# Design review: a nanobody against an HPr family phosphocarrier protein

The nanobody covered the C-terminal helix, the neighbouring N-terminal strand and the short tail of an HPr family phosphocarrier protein from Eubacteriales. All structures and binding outcomes described here were computed, not measured.

Target sequence: MKQLEFTIVDPLGIHARPAGQLCKAVGTMGSAVKLAAGEKEVDARRIMSVMGLGIKGGATVRFTLEGESEEADAEKLAATLQEIGLV

Starting nanobody: QLQLVESGGGLVQAGGSLRLSCTASGRPYAMGWFRQGPGKEREFVARIWWSVGLTYYADSVKGRFTISRDNAKNTLYLQMNSLKSEDTAVYYCAASTRRNFGPPIPFDSWGKGTRVTVSS

In silico complex, binder last:
Amino acid sequence: MKQLEFTIVDPLGIHARPAGQLCKAVGTMGSAVKLAAGEKEVDARRIMSVMGLGIKGGATVRFTLEGESEEADAEKLAATLQEIGLV
Amino acid sequence: QLQLVESGGGLVQAGGSLRLSCTASGRPYAMGWFRQGPGKEREFVARIWWSVGLTYYADSVKGRFTISRDNAKNTLYLQMNSLKSEDTAVYYCAASTRRNFGPPIPFDSWGKGTRVTVSS
């Protein structure tokens, strides 16, 4: 299991464009990937679930990756988050 | 190009501990530690994705060294425990200022290094 906890720097938070890019990238991963904000946790493959978290700029979020490829998927996720500007 | 200033190097006995610090002049996207021992090529020690906090270690230091950072202070740390004579080296802080990259991390900023000597 890999956990990543960090702050969203995009002033609009995880809005539709980065949510779509994020969910597309997670969809290519072999790991189960969950995204948490506060008390809520959702499947990061599901764009409607990710959007439903209402994550705003400055929010602290946590990703949890679990699977045989979790280390590689965590590196890919880190790269994706930087590329799309969420961090 | 960030300015990177290492500190915390020194002389320590084998089995001892030492903590290195590196202060960056601005926000990095990734940081890491490299080292160069006497007569050796510079080698990777550990790295951290700055905002995300994902870490990765060379096999030779895994379980003994811990990389960490303080985002608010733009400061990178390396906690070195169970030191061995083989850990004797100049330790270099490195950073990437490029946001848009995939692995491997392109380190484009380097400190001048801090010397660690582990005596037996």

Residues are numbered sequentially along each chain, without an antibody scheme. Each step modified the current lead, initially the starting nanobody, and substitutions were kept only where stated.

## Step 1. p.Val52Trp

Val52, in the binder's CDR2 loop, lay against target Leu4, Phe6, Ala78 and Val87. On a quick pass, tryptophan was predicted to hurt binding badly. No reliable pose emerged, probably because the indole was too large for this hydrophobic patch.

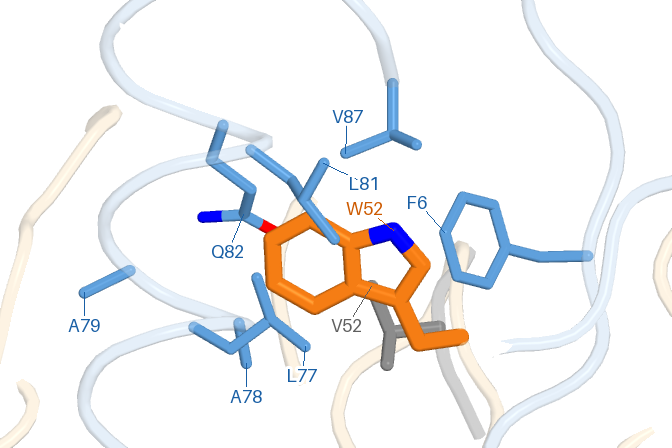
p.Val52Trp overlaid on the earlier pose, with the old side chain gray, the new one orange and target residues, including Phe6, Ala78 and Val87, blue. Only one of the repeated predictions is pictured each time, with dashes for its possible hydrogen bonds; the text counts only contacts that most of the models share.

## Step 2. p.Tyr29Phe + p.Pro103Ile

Binder Tyr29, in CDR1, rested on target Gln82, while Pro103, in CDR3, grazed target Glu75. With both substitutions, the modelled binder held the target about as firmly. Phe29 kept its contact, suggesting that the hydroxyl was dispensable. Ile103 settled against Glu75 and binder Arg99 gained a hydrogen bond to the target's Val87 backbone, without evident benefit.

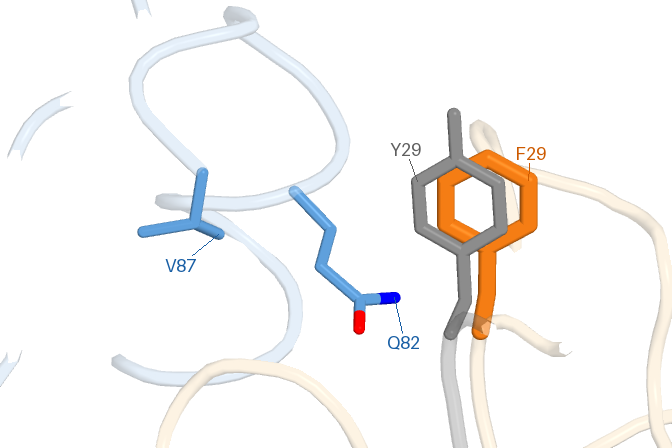
p.Tyr29Phe beside target Gln82 and Val87.

## Step 3. p.Arg99Gln + p.Asn100His

In CDR3, Arg99 lay against target Gln82, sharing hydrogen bonds that involved each residue's backbone, and Asn100 brushed target Glu83. The variant's affinity was estimated to be lower than the current lead's. Its placement was uncertain. Losing arginine's reach and charge near the target's acidic end may have mattered, although neither substitution was isolated.

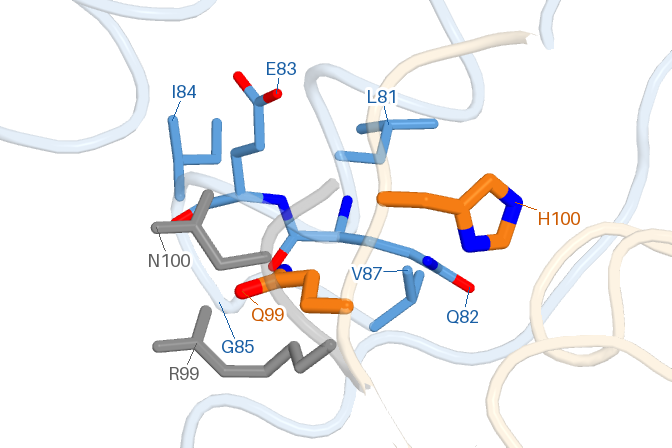
p.Arg99Gln + p.Asn100His overlaid on the earlier pose, near target Gln82, Glu83 and Val87.

## Step 4. p.Tyr29Gln + p.Arg99Tyr

Binder Tyr29 and Arg99 both leaned on target Gln82, the arginine also hydrogen bonding to it. Replacing them was predicted to hurt binding severely. The complex had no dependable arrangement, perhaps because two supports for Gln82 changed together.

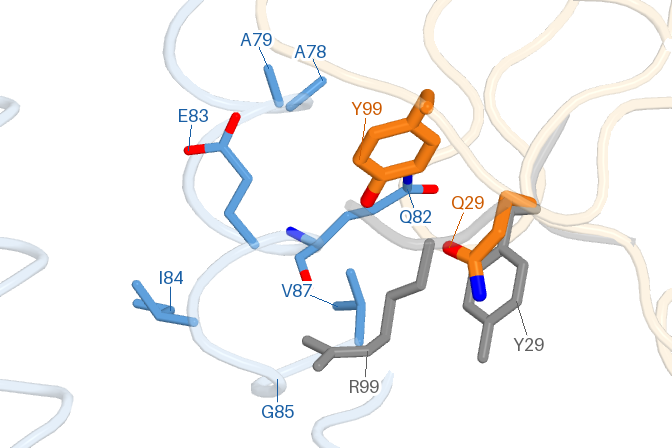
p.Tyr29Gln + p.Arg99Tyr overlaid on the earlier pose, around target Gln82 and Val87.

## Step 5. p.Leu54Asn + p.Arg99Ser

Leu54, in CDR2, contacted target Leu4, Ala74 and Glu75, while binder Arg99 engaged Gln82. With this pair, the binder was expected to hold the target far less firmly. It could not be placed reliably. A polar amide on a largely nonpolar patch, the short serine, or both could have been responsible.

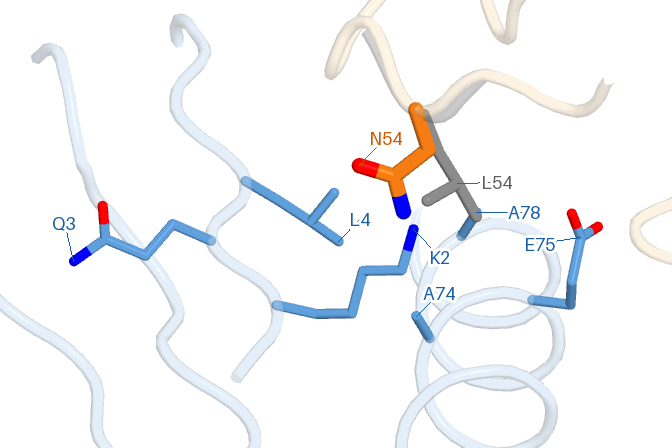
p.Leu54Asn overlaid on the earlier pose, facing target Leu4, Ala74 and Glu75.

## Step 6. p.Phe101Ser

Phe101, in CDR3, only skimmed target Ala79, Gln82 and Glu83. The variant's estimated affinity was higher, and it became the current lead. Ser101 brushed just Ala79, while binder Arg99 gained contact with Glu83. Removing a bulky, little-used ring may have let the loop settle against the helix.

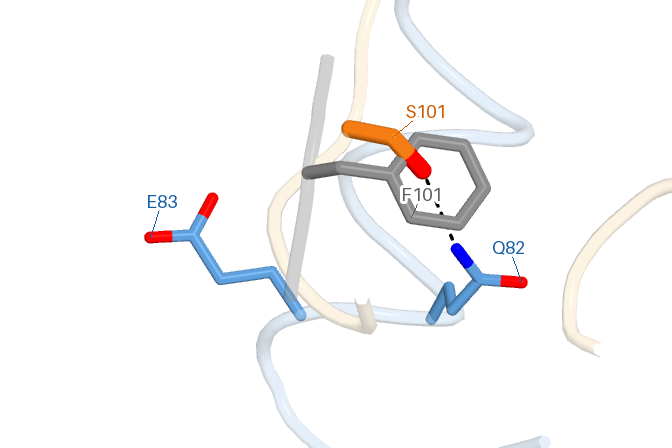
p.Phe101Ser near target Gln82 and Glu83.

## Step 7. p.Tyr29Phe + p.Pro103Ile

This pair returned with Ser101 in place. Binder Tyr29 still met target Gln82, and Pro103 now rested against target Glu75. The substitutions were predicted to help binding, and both were kept. Their partners were unchanged, so contacts did not explain the gain. The contrast with step 2 suggested that their value depended on binder residue 101.

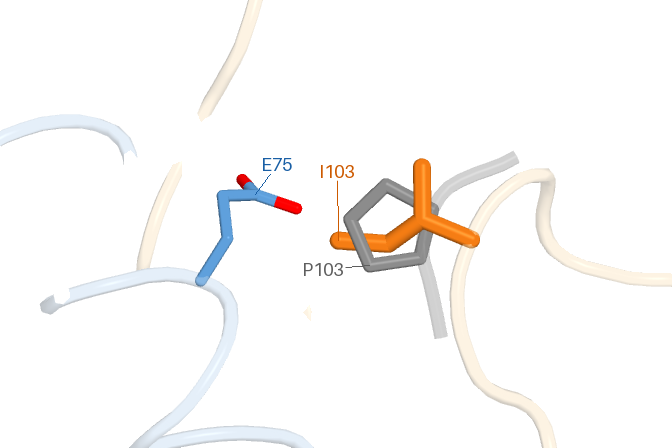
p.Pro103Ile beside target Glu75.

## Step 8. p.Arg99Lys + p.Phe107Tyr

Binder Arg99 now hydrogen bonded to the backbones of target Gln82 and Val87, whereas Phe107, late in CDR3, had no consistent target partner. With these substitutions, the modelled binder held on far less firmly.

Lys99 lost those bonds and lay against target Glu83, and Tyr107 stayed unengaged. Binder Phe29 and Ser51 gained backbone hydrogen bonds to Gln82, while Ser101 lost its bond to that residue. Lysine was the likelier cause, given its place in the interface.

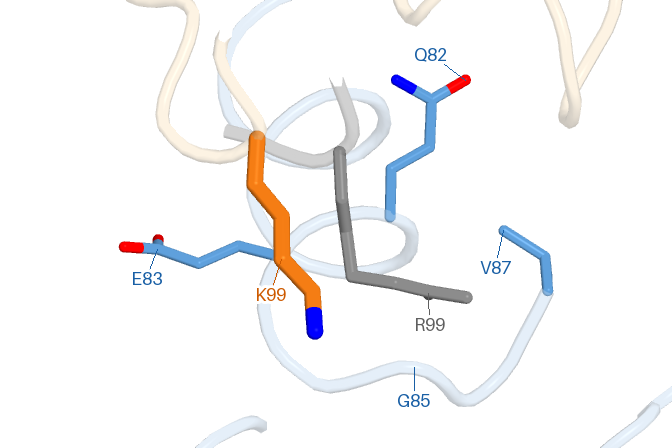
p.Arg99Lys among target Gln82, Glu83 and Val87.

## Step 9. p.Ser51Pro + p.Arg98Lys

Ser51, in CDR2, contacted target Val87, and Arg98, in CDR3, scarcely reached target Gln82. The variant's affinity was estimated to exceed the current lead's, and both substitutions were carried forward.

Pro51 met Gln82 as well as Val87, while Lys98 stayed peripheral. Binder Tyr56 gained contact with target Glu75, and Ser101 lost its hydrogen bond to Gln82. Proline may have stiffened the loop and added nonpolar surface, but it was not tested alone.

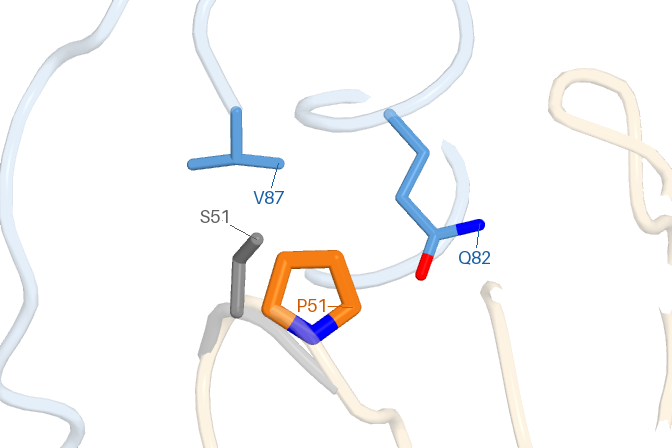
p.Ser51Pro beside target Gln82 and Val87.

## Step 10. p.Val52Ile + p.Asn100Glu

Binder Val52 sat among target Phe6, Ala78 and Val87, and Asn100 lightly touched target Glu83. In the prediction, this pair seemed to hurt binding greatly. No trustworthy pose resulted. Isoleucine's extra carbon may have crowded the patch, or the new glutamate may have repelled Glu83.

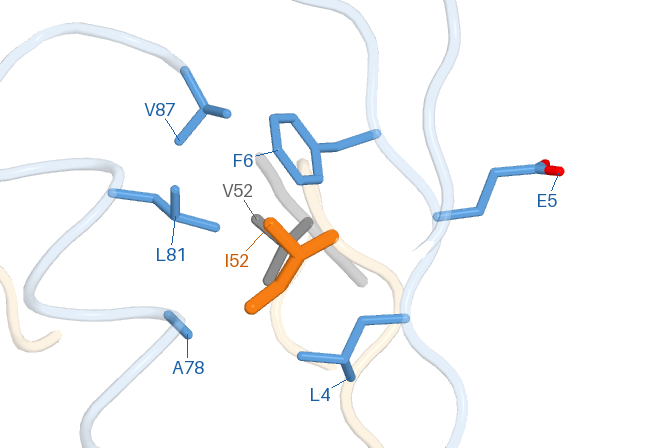
p.Val52Ile overlaid on the earlier pose, among target Phe6, Ala78 and Val87.

## Step 11. p.Arg99Lys

Binder Arg99 bridged the backbones of target Gln82 and Val87. With lysine as the only change, the binder was predicted to hold the target much less firmly. Lys99 kept its packing and its own backbone's bond to Gln82, but lost the bonds to the target's backbone. Positive charge alone apparently could not replace arginine's branched guanidinium group.

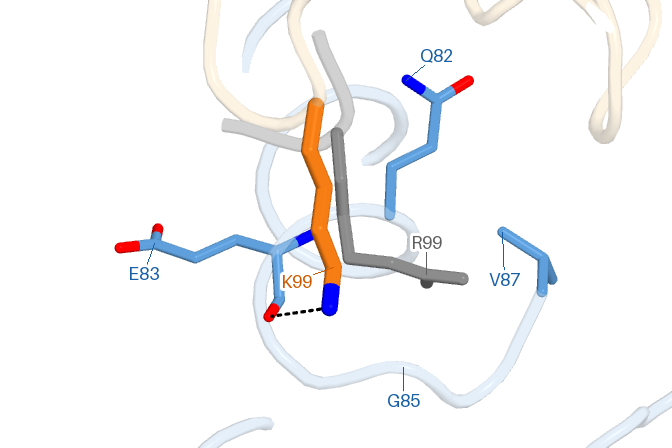
p.Arg99Lys near target Gln82, Gly85 and Val87.

## Step 12. p.Trp49Tyr + p.Asn100Pro

Trp49, in CDR2, spanned target Glu75, Ala78, Ala79 and Gln82 and hydrogen bonded to Glu75. Binder Asn100 grazed Glu83. Estimated affinity fell far below the current lead's. Tyr49 kept the hydrogen bond but no longer reached Gln82, Pro100 met Gln82, and binder Arg99 lost its bond to target Val87. Either the smaller ring or a proline-constrained CDR3 could have contributed.

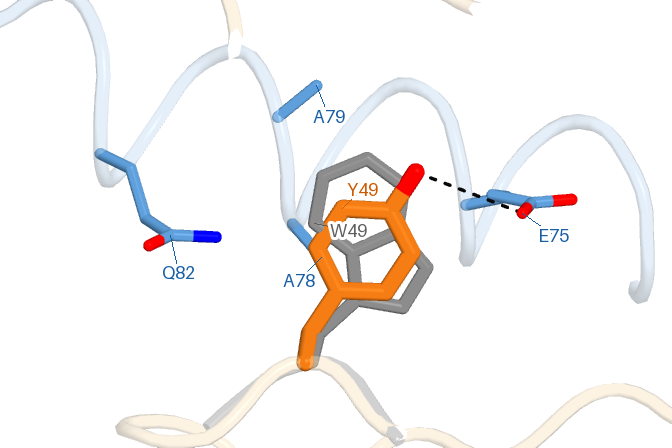
p.Trp49Tyr along target Glu75, Ala78, Ala79 and Gln82.

## Step 13. p.Leu54Val

Binder Leu54 linked the target's strand, at Leu4, to its helix, at Ala74 and Glu75. Valine was predicted to hurt binding sharply. It retained these partners and added Ala78, so the contacts left the loss unexplained. The shorter, beta-branched side chain may have filled the space less well.

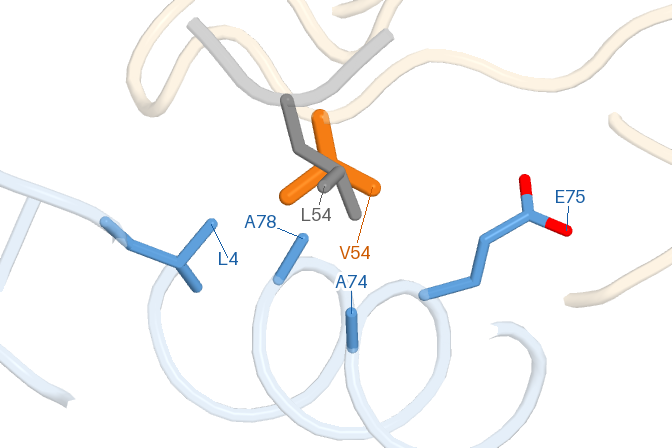
p.Leu54Val among target Leu4, Ala74, Glu75 and Ala78.

## Step 14. p.Phe29Thr

Binder Phe29 rested on target Gln82. With threonine, the modelled binder held the target less firmly. Thr29 hardly reached Gln82, and binder Arg99 also lost its packing there, suggesting that the ring had helped organize this corner of the interface.

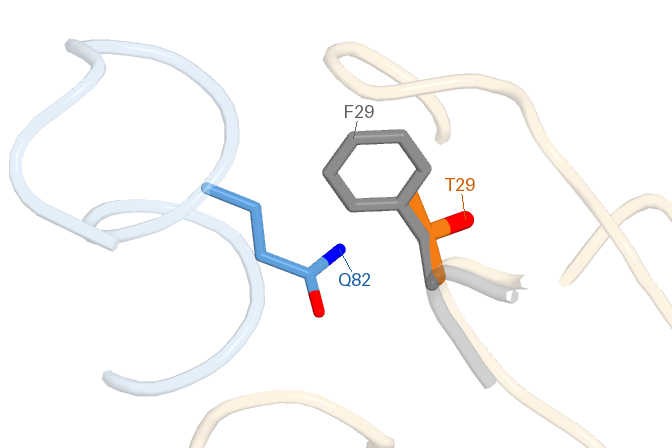
p.Phe29Thr beside target Gln82.

## Step 15. p.Trp49Tyr + p.Arg99Lys

Binder Trp49 covered the target helix from Glu75 to Gln82, and Arg99 bonded to target Gln82 and Val87. The variant's computed affinity was far lower than the current lead's. Tyr49 lost Ala79 and Gln82, Lys99 lost the bonds to the target's backbone, and binder Tyr56 left target Glu71. New contacts from binder Val52 to Leu4 and binder Asn100 to Glu83 apparently could not compensate. Lysine alone might have accounted for the loss.

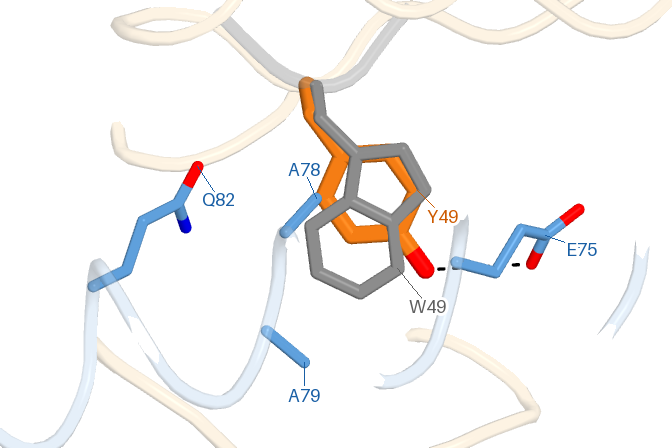
p.Trp49Tyr facing target Glu75, Ala78, Ala79 and Gln82.

## Step 16. p.Arg99Gly + p.Ile103Leu

In CDR3, Arg99 engaged target Gln82 and Val87, and Ile103 lay across target Glu75 and Lys76. The pair was predicted to impair binding heavily, leaving no credible pose. Removing the arginine side chain was a plausible cause, while leucine's effect could not be separated.

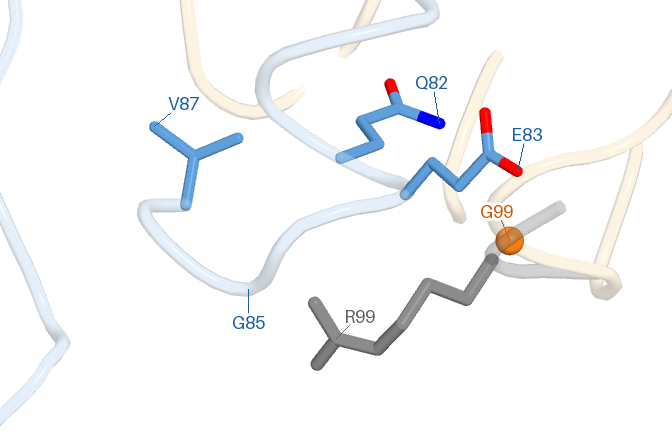
p.Arg99Gly overlaid on the earlier pose, near target Gln82 and Val87.

## Step 17. p.Trp49Tyr + p.Leu54Val

Binder Trp49 ran along the helix to target Gln82, and Leu54 met target Leu4, Ala74 and Glu75. With both replaced, the binder was expected to grip far more weakly. Tyr49 again lost Gln82, although Val54 added Ala78 and binder Val52 and Arg99 picked up target Leu4 and Glu83, respectively. Fit probably mattered more than extra neighbours.

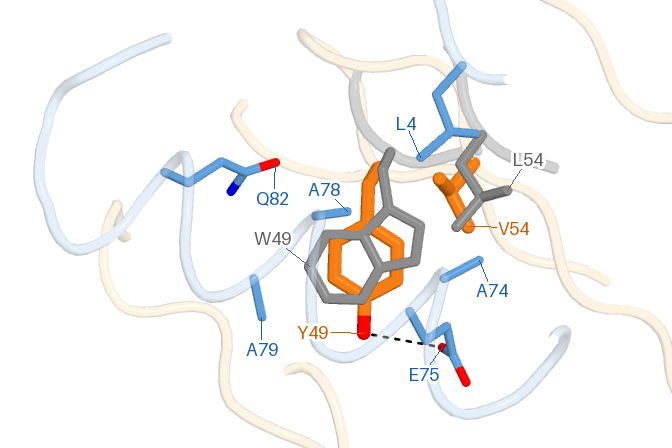
p.Trp49Tyr + p.Leu54Val with target Leu4, Glu75, Ala78 and Gln82.

## Step 18. p.Tyr56Arg

Tyr56, on the strand leaving CDR2, lay against target Glu71 and Glu75. The variant's affinity was estimated to be far below the current lead's, and its pose was unresolved. Although arginine complemented the glutamates' charge, it may have sacrificed ring packing or repelled binder Arg47, which already formed a salt bridge with Glu75.

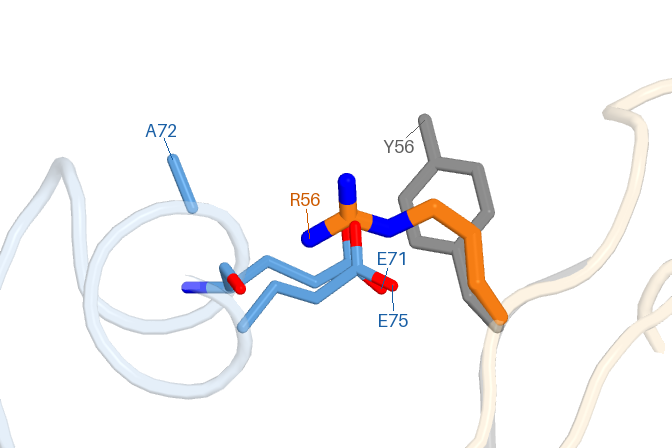
p.Tyr56Arg overlaid on the earlier pose, beside target Glu71 and Glu75.

## The final design and what the target favored

The best design came from step 9 and carried p.Tyr29Phe + p.Ser51Pro + p.Arg98Lys + p.Phe101Ser + p.Pro103Ile. It was predicted to bind far better than the start, with a confidently modelled interface.

Final sequence: QLQLVESGGGLVQAGGSLRLSCTASGRPFAMGWFRQGPGKEREFVARIWWPVGLTYYADSVKGRFTISRDNAKNTLYLQMNSLKSEDTAVYYCAASTKRNSGIPIPFDSWGKGTRVTVSS

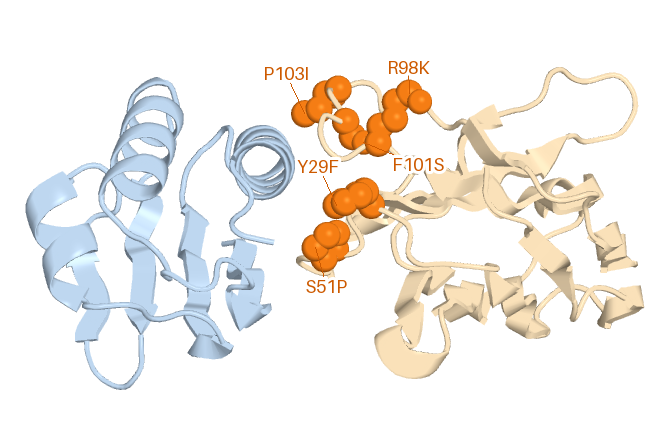
The final complex, with the target pale blue, the binder pale orange and side chains that differ from the start as orange spheres.

Along the target helix, the predictions favored a binder with broad rings at Trp49 and Tyr56, with Arg47 pairing with target Glu75. Between helix and strand, they favored closely sized aliphatic side chains at binder Val52 and Leu54. Around target Gln82 and Val87, they favored Arg99 for hydrogen bonds to the backbone, an aromatic ring at binder position 29 and a small serine at 101. Binder Pro51 and Ile103 supplied nonpolar contacts, although each arrived with another substitution.

The predictions argued against replacing Arg99, even with lysine, and against tryptophan at 52, valine at 54, threonine at 29 or arginine at 56. Tyrosine at 49 fared poorly in every combination but was never tested alone. At this surface, matching charge or general chemical class appeared insufficient without the appropriate side-chain shape.